Nanobody edits against a Cnidarian restricted protein

A phenylalanine marks this site on the Cnidarian restricted protein of Clytia hemisphaerica. It lies in a hydrophobic strand with acidic loops nearby, facing the CDR loops of a nanobody. All structures and outcomes here are computed predictions, judged at the interface, and none is measured.

Target sequence: MVLFGGRTSQYLLLLLLSIVPINASKYWQKIPENNHGIQPTTIVNEAEDLQPNNLVLFIPILSNEWIVQLHFKLLAEHAGESKWCNIIHVTKGQNNIVYGDRTPAIFFDKTTMRLGIGSAVNGSKNYARYPTVQYNTEYNVEIHQRDKSGGVYKYSILLNGEEIHSIDNTQAQQFYDMKVYISDPWFPACNGWIKHVKITNFL

Starting nanobody: EVQLVESGGGLVQAGGSLGLSCSASGLTFSRSLMGWYRQAPGKQREFVARITVGGNTNYADTVKGRFTISRDNAKNTVYLQMNSLKPEDTAVYYCSSIGGGLPHYWGQGTLVTVSS

In silico complex, binder last:
């Protein structure tokens, strides 16, 4: 059984193997992540309605390694002609102009009932995944970019505690003067609420 | 060193009003999320109000319509105007800040006592 310890075989992760975690071998308990003593910062704890163009705060330096967590519920279709609405957007400053303008950003498409979860991954300004969701259902979304080895980071998305996507990011980058919107100024706010918004910035 | 200093607490009769203020230093106030929390004896600290960099406000359901949060970036000060006070509002009120690097900073607290 592989235990913790950054998988004390970190060098095995680096050079010899793209080690595929053997999580399908059974439902072993998840190995707790090593957070280096860094605690999440809770930005929103109690549920609040999403509001467009709501600049919450600035992050002067966002590490290559980070976690963004939130709970949300979509109550109904958002108004207006845009297919997309925004839930949260962490950006260097723009909607999607440069690498780092989505790190991450979460949208919802009312015509397909899918989220758009996009981040700066492997040179893509908007490396996006599109899980299906439903109205009037609470979801827990976690987006992780965690140190793996040798300048490579594991980018992963969890939905309700289950990893639905994972990829190595070989072009993770520290970003400066980041803005946190809940929700952004480029799309309508989704019709719903958000709570338990936490950001962990591994500096 | 970040410092948040609350003032304006005191004893007030039910139905009355009280204004709290919080002076901030050691942080970039205009880029920070500011808020108020409270802790009644024997209870956990609970959210009261917050105001974002962009000026959007959010309130706990128990204080909506009675309390107003505001900020003055020129004075590095956040305010909480409390109206129609109830005995249930009795608590130590804490100023809070998130910014600069995401550490959550807290003031020392100011006591508000609402008598019947």
């Amino acid at each position: 059984m592989v235990l913790f310890g950054g998988r004390t075989s970190q060098y095995l992760l680096l050079l010899l193997l793209s080690i595929v975690p053997i999580n399908a071998s059974k439902y072993w308990q998840k190995i707790p992540e090593n957070n280096h003593g860094i605690q999440p910062t809770t930005i929103v704890n109690e549920a609040e309605d999403l509001q467009p163009n709501n600049l919450v705060l600035f992050i002067p330096i966002l590490s290559n390694e980070w976690i963004v967590q939130l709970h949300f519920k979509l109550l109904a279709e958002h108004a207006g002609e845009s297919k997309w609405c925004n839930i949260i957007h962490v950006t260097k400053g723009q909607n999607n102009i440069v690498y780092g303008d989505r790190t991450p950003a979460i949208f919802f498409d009312k015509t397909t009932m899918r989220l758009g979860i996009g981040s700066a991954v492997n040179g893509s300004k908007n490396y996006a995944r599109y899980p299906t969701v439903q109205y009037n259902t609470e979801y827990n979304v976690e987006i992780h970019q965690r140190d793996k080895s040798g300048g490579v980071y594991k980018y992963s998305i969890l939905l309700n505690g289950e990893e639905i996507h994972s990829i190595d990011n070989t072009q993770a980058q520290q970003f400066y003067d980041m803005k946190v919107y809940i929700s952004d100024p480029w799309f309508p706010a989704c019709n719903g609420w958000i709570k338990h918004v936490k950001i962990t910035n591994f500096l | 060193e970040v410092q948040l200093v609350e003032s304006g607490g005191g004893l007030v009769q039910a139905g009355g009003s009280l204004g709290l203020s919080c002076s901030a230093s050691g942080l970039t106030f205009s880029r920070s999320l500011m808020g108020w929390y409270r802790q009644a004896p024997g209870k956990q600290r609970e959210f009261v109000a917050r105001i974002t960099v962009g000026g959007n406000t959010n309130y706990a359901d128990t204080v909506k319509g009675r309390f107003t949060i505001s900020r003055d970036n020129a004075k590095n000060t956040v305010y909480l105007q409390m109206n129609s006070l109830k005995p249930e509002d009795t608590a130590v009120y804490y100023c809070s800040s998130i910014g600069g690097g995401l550490p959550h900073y807290w003031g020392q607290g100011t006591l508000v006592t609402v008598s019947s």

Numbering is sequential along each chain and follows no antibody scheme. Edited residues belong to the binder, and the residues they touch belong to the target. Each round edits the running best and is compared with it.

1. Q: The edits are L to I at position 33 and R to L at position 50. In CDR1, L33 packs on target I43 and V56; in CDR2, R50 forms a salt bridge with E48. Does this pair make the binder weaker? A: Yes, much weaker in the prediction. No reliable pose emerges. Leucine cannot pair with an acid, a plausible cost, though the reshaped position 33 may also matter.

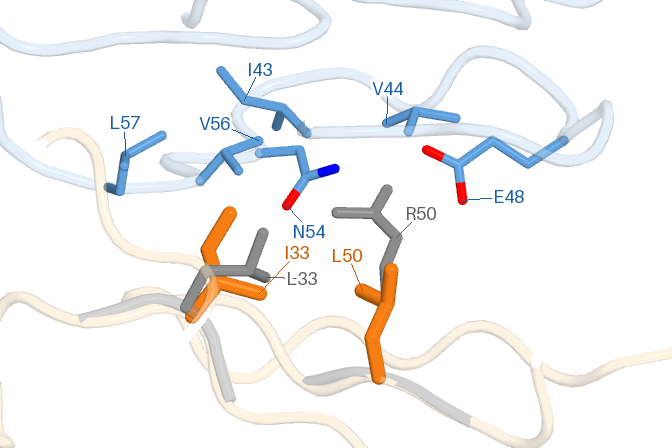
L to I at 33 and R to L at 50, overlaid on the earlier pose near I43, E48 and V56, with old side chains gray, new ones orange and target residues blue. Dashes in these pictures mark polar contacts in a single prediction; the discussion ignores those that don't recur across predictions.

2. Q: The edit is I to Q at position 98, where the CDR3 isoleucine rests on target T41. Is the effect on affinity enhancing, neutral or detrimental? A: Strongly detrimental, as modelled. The binder has no dependable placement. A polar amide probably suits this largely nonpolar patch poorly.

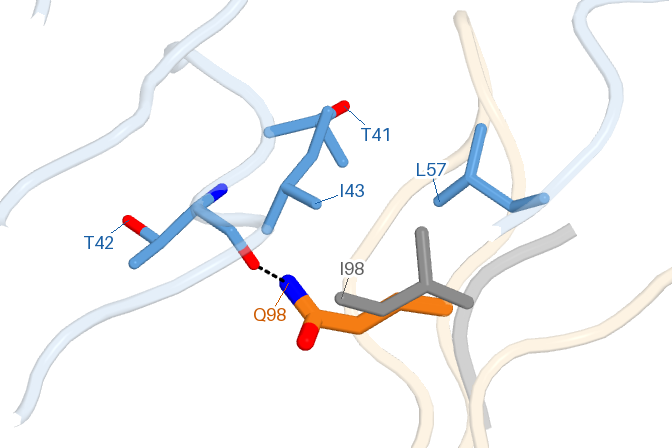
I to Q at 98, with target T41, I43 and L57.

3. Q: The edits are R to L at position 31 and G to Q at position 100. In CDR1, R31 packs on target F58, bonds to it backbone to backbone and pairs with D177; in CDR3, G100 grazes F58 and P60. Do they bring stronger binding? A: No, predicted binding weakens sharply. The pose is uncertain. Leucine offers D177 no polar partner, and glutamine may crowd the loop.

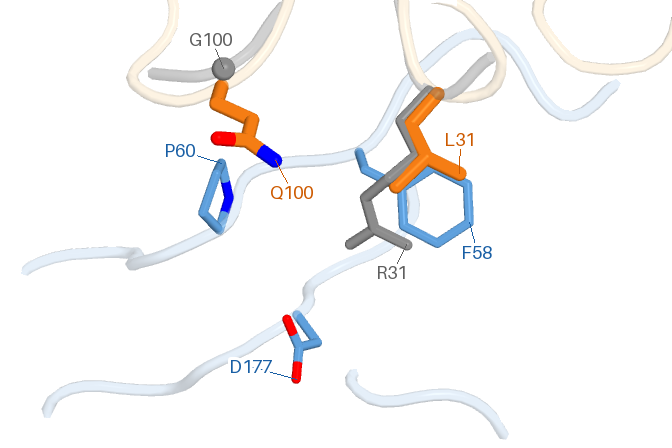
R to L at 31 and G to Q at 100, with target F58, P60 and D177.

4. Q: The edit is G to L at position 101, a CDR3 residue that brushes target P60 and N201. Does binding rise? A: No, it stays about flat in the model. Leucine reaches target I61 and L203, but extra contact at this edge apparently adds little. The starting design remains the running best.

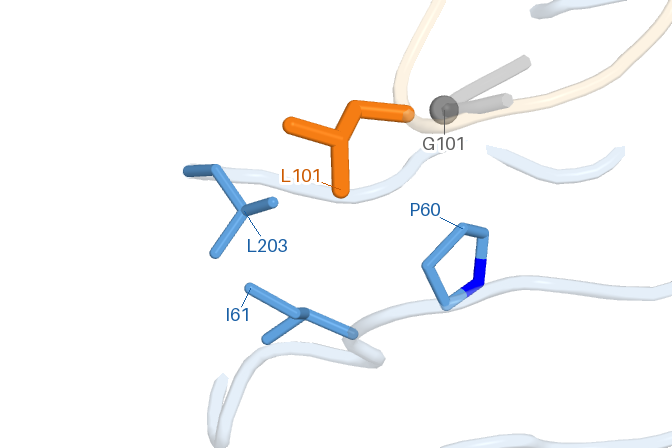
G to L at 101, with target P60, I61 and L203.

5. Q: The edits, both in CDR2, are G to F at position 54 and N to Q at position 56. G54 shares a backbone hydrogen bond with target L55, while N56 bonds to target Q51 and N54. Which way does affinity move? A: Far downward, by prediction. No trustworthy complex forms. The ring may be too bulky, or the longer amide may miss its partners.

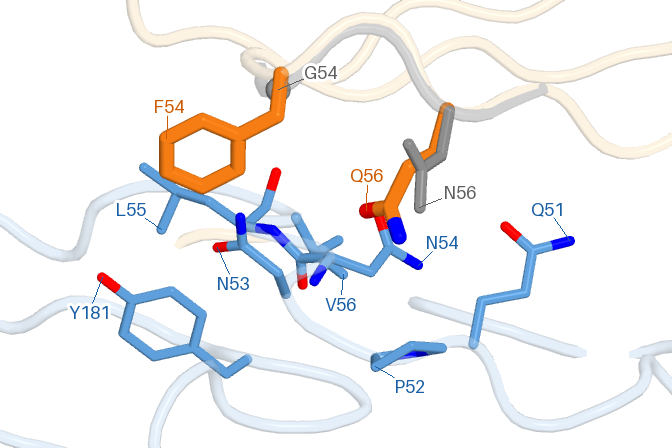
G to F at 54 and N to Q at 56, overlaid on the earlier pose near target Q51, N54 and L55.

6. Q: The CDR2 edits are T to L at position 52 and V to P at position 53. T52 hydrogen-bonds to target N54 and L55; V53 pairs its backbone with L55 and V56 and packs along L55 to F58. Is the binder weaker? A: Yes, it is predicted to be far weaker. Its placement is unresolved. Leucine lacks a hydroxyl and proline lacks a backbone NH, so either could undo the bonding to this strand.

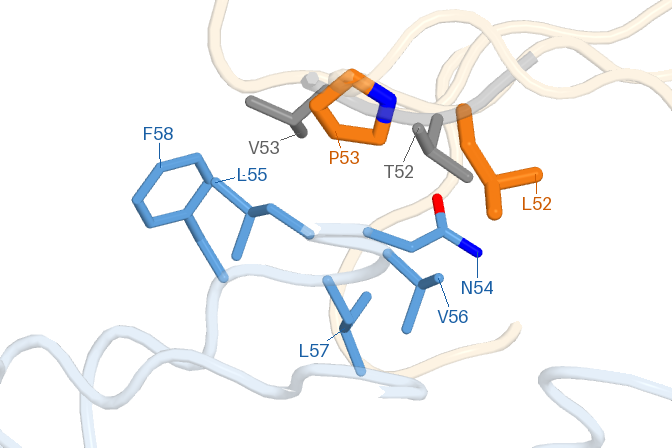
T to L at 52 and V to P at 53, with target N54 through F58.

7. Q: The edits are R to Y at position 31 and R to K at position 50. R31 lies on target F58 and pairs with D177, while R50 pairs with E48. Is the effect enhancing, neutral or detrimental? A: Enhancing, as computed, and both edits carry forward. Y31 retains the F58 contacts, adds packing on P60 and hydrogen-bonds to D177. K50 keeps the salt bridge and adds a bond to the I43 backbone, while binder L33 gains contact with L57. Both acids still have partners, which probably lets the new contacts count.

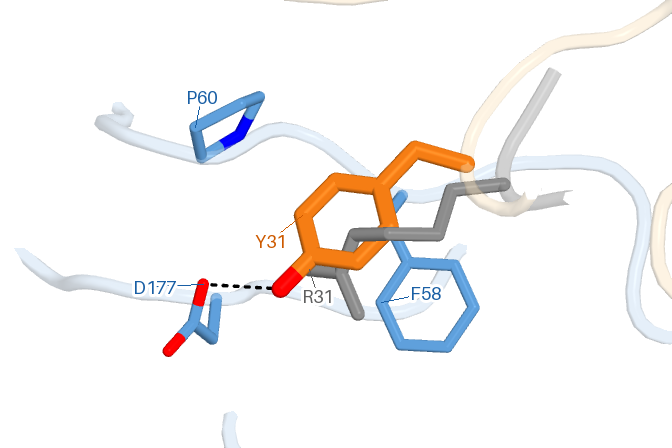
R to Y at 31, with target F58, P60 and D177.

8. Q: The edits are Y to W at position 31 and G to N at position 99. Y31 touches target F58, P60 and D177, whereas G99 in CDR3 only skims F58. Does stronger binding result? A: No, modelled binding weakens greatly. There is no convincing pose. Losing the tyrosine hydroxyl or restricting a flexible glycine position could be responsible.

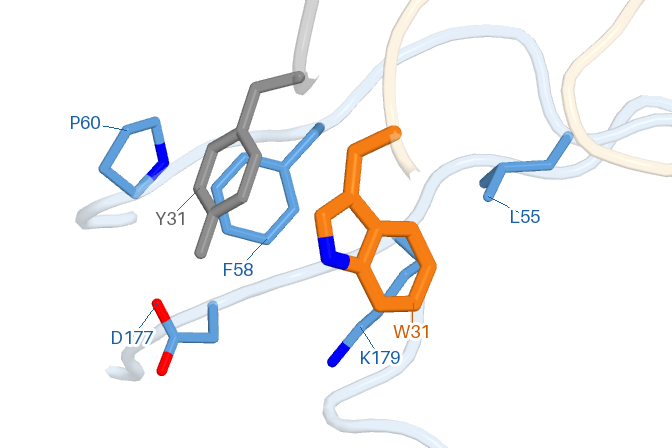
Y to W at 31, with target F58, P60 and D177.

9. Q: The edits are S to T at position 30 and G to S at position 54. S30 in CDR1 grazes target F58, and G54 bonds to the L55 backbone. Does binding rise? A: Yes, predicted binding rises, and both edits are kept. S54 preserves that bond, packs on L55 and adds hydrogen bonds to target N54 and the L55 backbone. T30 remains marginal, and binder V53 loses contact with L57. The serine hydroxyl is the likelier contributor, though it is not tested alone.

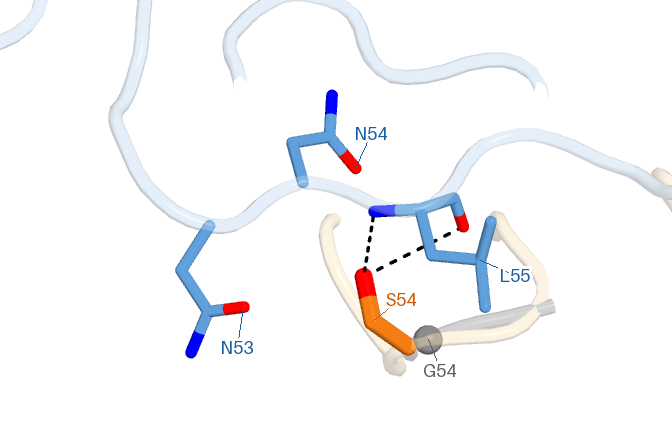
G to S at 54, with target N53, N54 and L55.

10. Q: The edits are T to W at position 30 and N to D at position 58. T30 lightly touches target F58, and the binder's N58 in CDR2 lies against E48. Which way does affinity move? A: Downward in the model. W30 packs on F58 and binder V53 regains L57, but D58 puts a negative charge beside E48. Repulsion may outweigh the added packing.

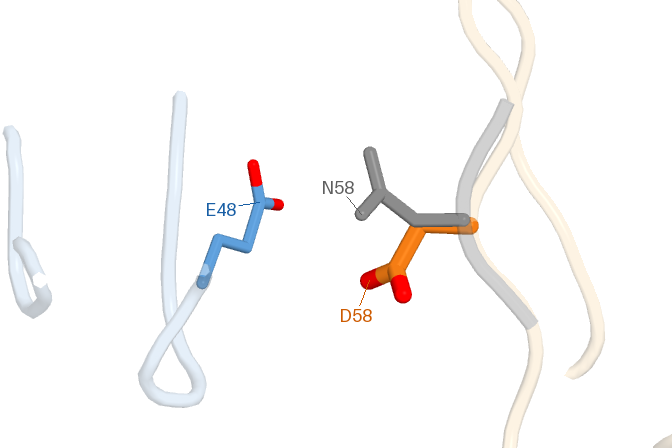
N to D at 58, with target E48.

11. Q: The edits are Y to N at position 31 and T to R at position 52. Y31 spans target F58, P60 and D177; T52 bonds to N54 and L55 and packs on V56. Is the binder weaker? A: Yes, by a wide predicted margin. No pose is credible. Asparagine may be too short to cover F58 and reach D177, and arginine too long for the threonine's place.

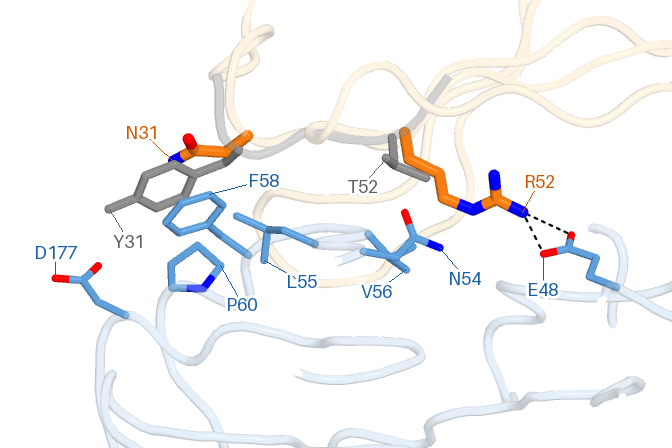
Y to N at 31 and T to R at 52, with target N54, V56, F58 and D177.

12. Q: The edits are V to P at position 53 and S to D at position 54. V53 pairs with the backbone of target L55 and V56, and S54 bonds to N54 and L55. Is the effect enhancing, neutral or detrimental? A: Heavily detrimental, by computation. The complex is poorly defined. Proline again removes a backbone donor, while aspartate cannot donate a hydrogen bond as serine does.

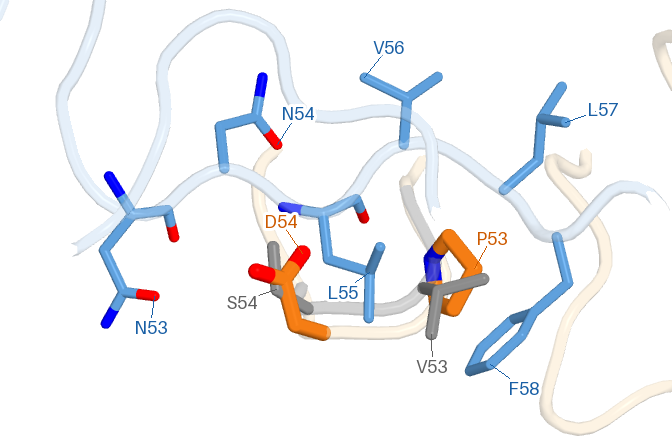
V to P at 53 and S to D at 54, overlaid on the earlier pose near target N54 through F58.

13. Q: The edits are Y to W at position 31 and L to T at position 33. Y31 packs on target F58 and P60 and bonds to D177; L33 covers V56 and L57. Do they strengthen binding? A: No, expected binding drops steeply. W31 keeps the F58 and P60 contacts but loses D177. T33 trades its packing for a bond to the V56 backbone, and binder V53 loses its V56 backbone bond and F58 contact. The grip on the strand seems to loosen.

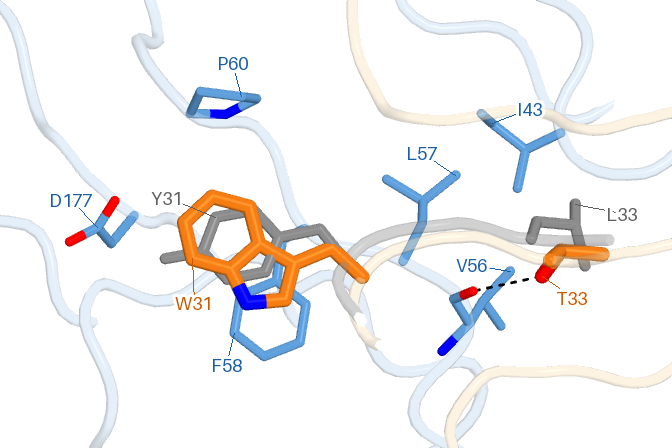
Y to W at 31 and L to T at 33, with target V56, L57, F58 and D177.

14. Q: The edit is P to I at position 103, a CDR3 residue with no lasting target contact. Does binding rise? A: Yes, it rises in the prediction, and the edit is kept. I103 makes no steady contact either, although binder N56 recovers its hydrogen bond to Q51. The contacts do not readily explain the gain; a change in loop shape is possible.

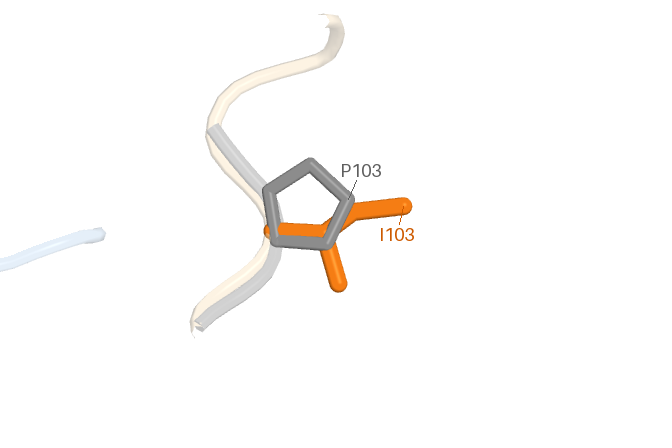
P to I at 103, with no target residue near enough to draw.

15. Q: The edits are S to T at position 54 and G to V at position 100. S54 bonds to target N54 and L55, and G100 brushes P60. Which way does affinity move? A: Downward, as modelled. T54 holds L55 but loses the bond to N54, and V100 makes no steady contact. The missing bond or a stiffer CDR3 may account for the drop.

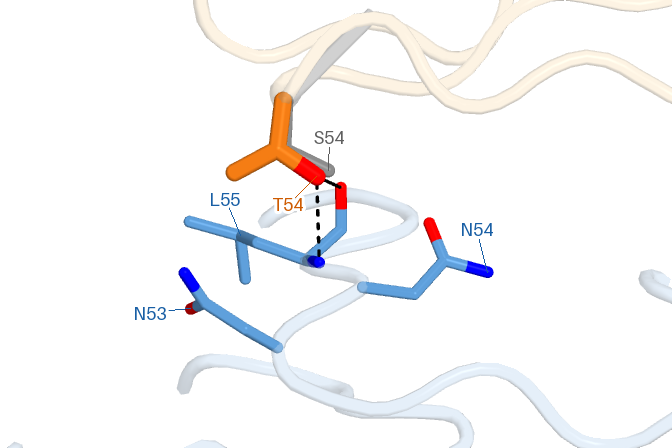
S to T at 54, with target N53, N54 and L55.

16. Q: The edits are K to F at position 50 and S to Q at position 54. K50 engages target E48 and the I43 backbone, while S54 engages N54 and L55. Is the binder weaker? A: Yes, predicted binding is far weaker. The model finds no secure pose. Phenylalanine leaves E48 without its countercharge, and glutamine may be too long for the serine's place.

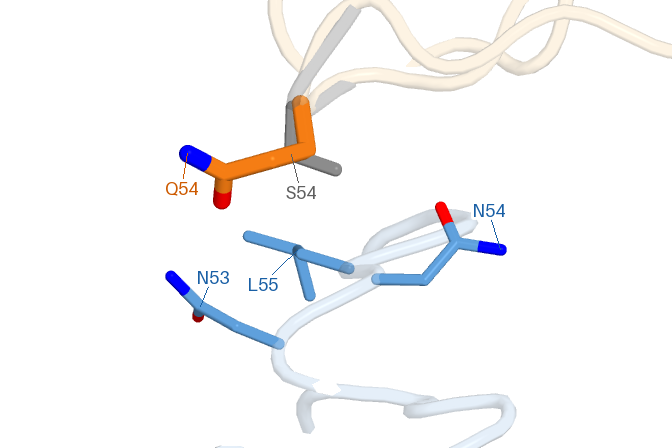
S to Q at 54, with target N53, N54 and L55.

17. Q: The edit is Y to R at position 31, where tyrosine packs on target F58, P60 and D177 and bonds to that acid. Is the effect enhancing, neutral or detrimental? A: About neutral in the prediction, so Y31 stays. R31 keeps the F58 contacts and forms a salt bridge with D177, though P60 packing disappears and binder L102 loses L57. Either side chain seems to serve, suggesting that K50 mattered more in round 7.

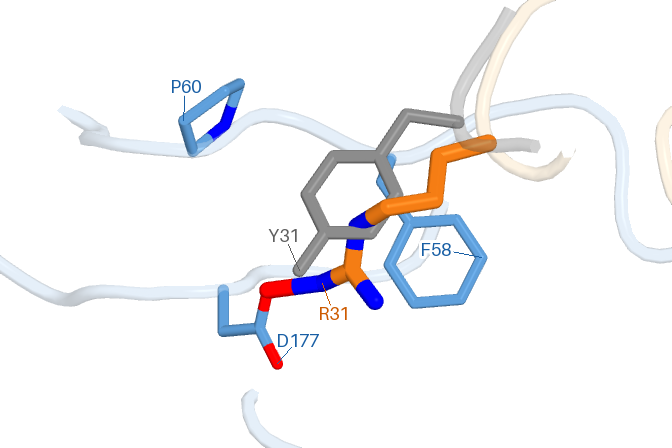
Y to R at 31, with target F58, P60 and D177.

18. Q: The edits are L to T at position 33 and K to R at position 50. L33 packs on target V56 and L57, and K50 bonds to E48 and the I43 backbone. Does stronger binding result? A: No, computed binding weakens greatly. T33 again swaps packing for a V56 backbone bond, and R50 keeps E48 but loses I43. Binder F47 and N58 gain contacts around E46, E48 and Q51, while Y31 loses its F58 backbone bond, P60 packing and D177 bond. Threonine at 33, shared with round 13, is a likely but unproven cause.

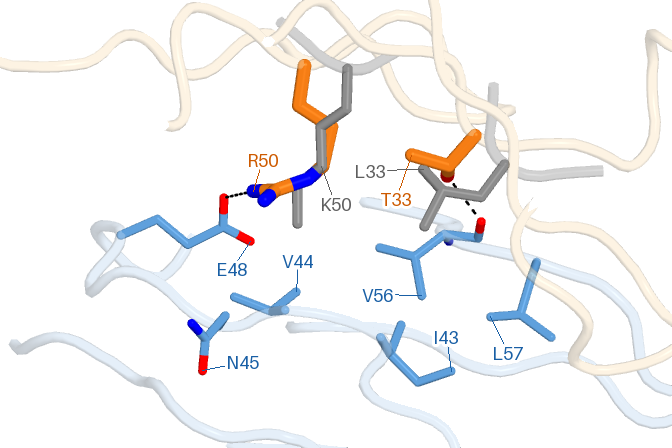
L to T at 33 and K to R at 50, with target I43, E48, V56 and L57.

The best design overall comes from round 14 and carries T30, Y31, K50, S54 and I103. It is predicted to bind far better than the start, with a confidently modelled interface.

Final nanobody: EVQLVESGGGLVQAGGSLGLSCSASGLTFTYSLMGWYRQAPGKQREFVAKITVSGNTNYADTVKGRFTISRDNAKNTVYLQMNSLKPEDTAVYYCSSIGGGLIHYWGQGTLVTVSS

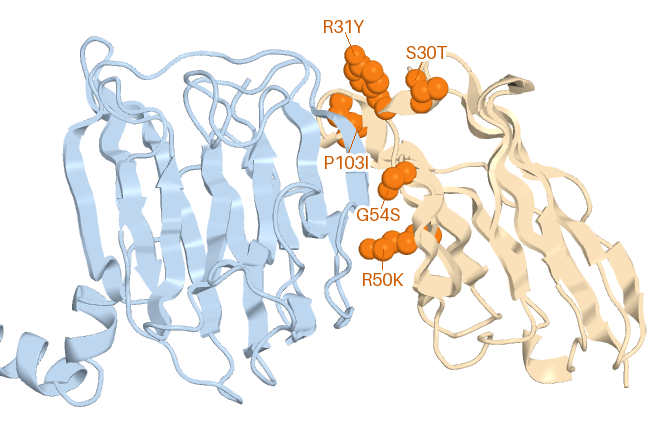
The whole final complex, with the target pale blue, the binder pale orange and side chains that differ from the start as orange spheres.

The predictions favor a binder that follows the target strand from N54 to F58 with backbone hydrogen bonds and close packing. In CDR2, that means T52 and S54 as small hydroxyl donors, V53 with its backbone NH free, and N56 reaching Q51. Binder position 31 suits tyrosine or arginine, each able to lie on F58 and bond to D177. Position 50 needs a positive charge for E48, probably best as lysine, which also reaches the I43 backbone.

Hydrophobic binder residues complete the modelled interface: L33 covers target V56 and L57, while I98 and L102 cover the patch around T41 and L57. Isoleucine is also favored over proline at 103, for unclear reasons.

The predictions argue against polar residues at 33 or 98, proline at 53, larger side chains at 52 or 54, an acid beside E48, and replacing the glycines at 99 and 100. Apart from position 98, these cautions rest on paired edits, so each is tentative.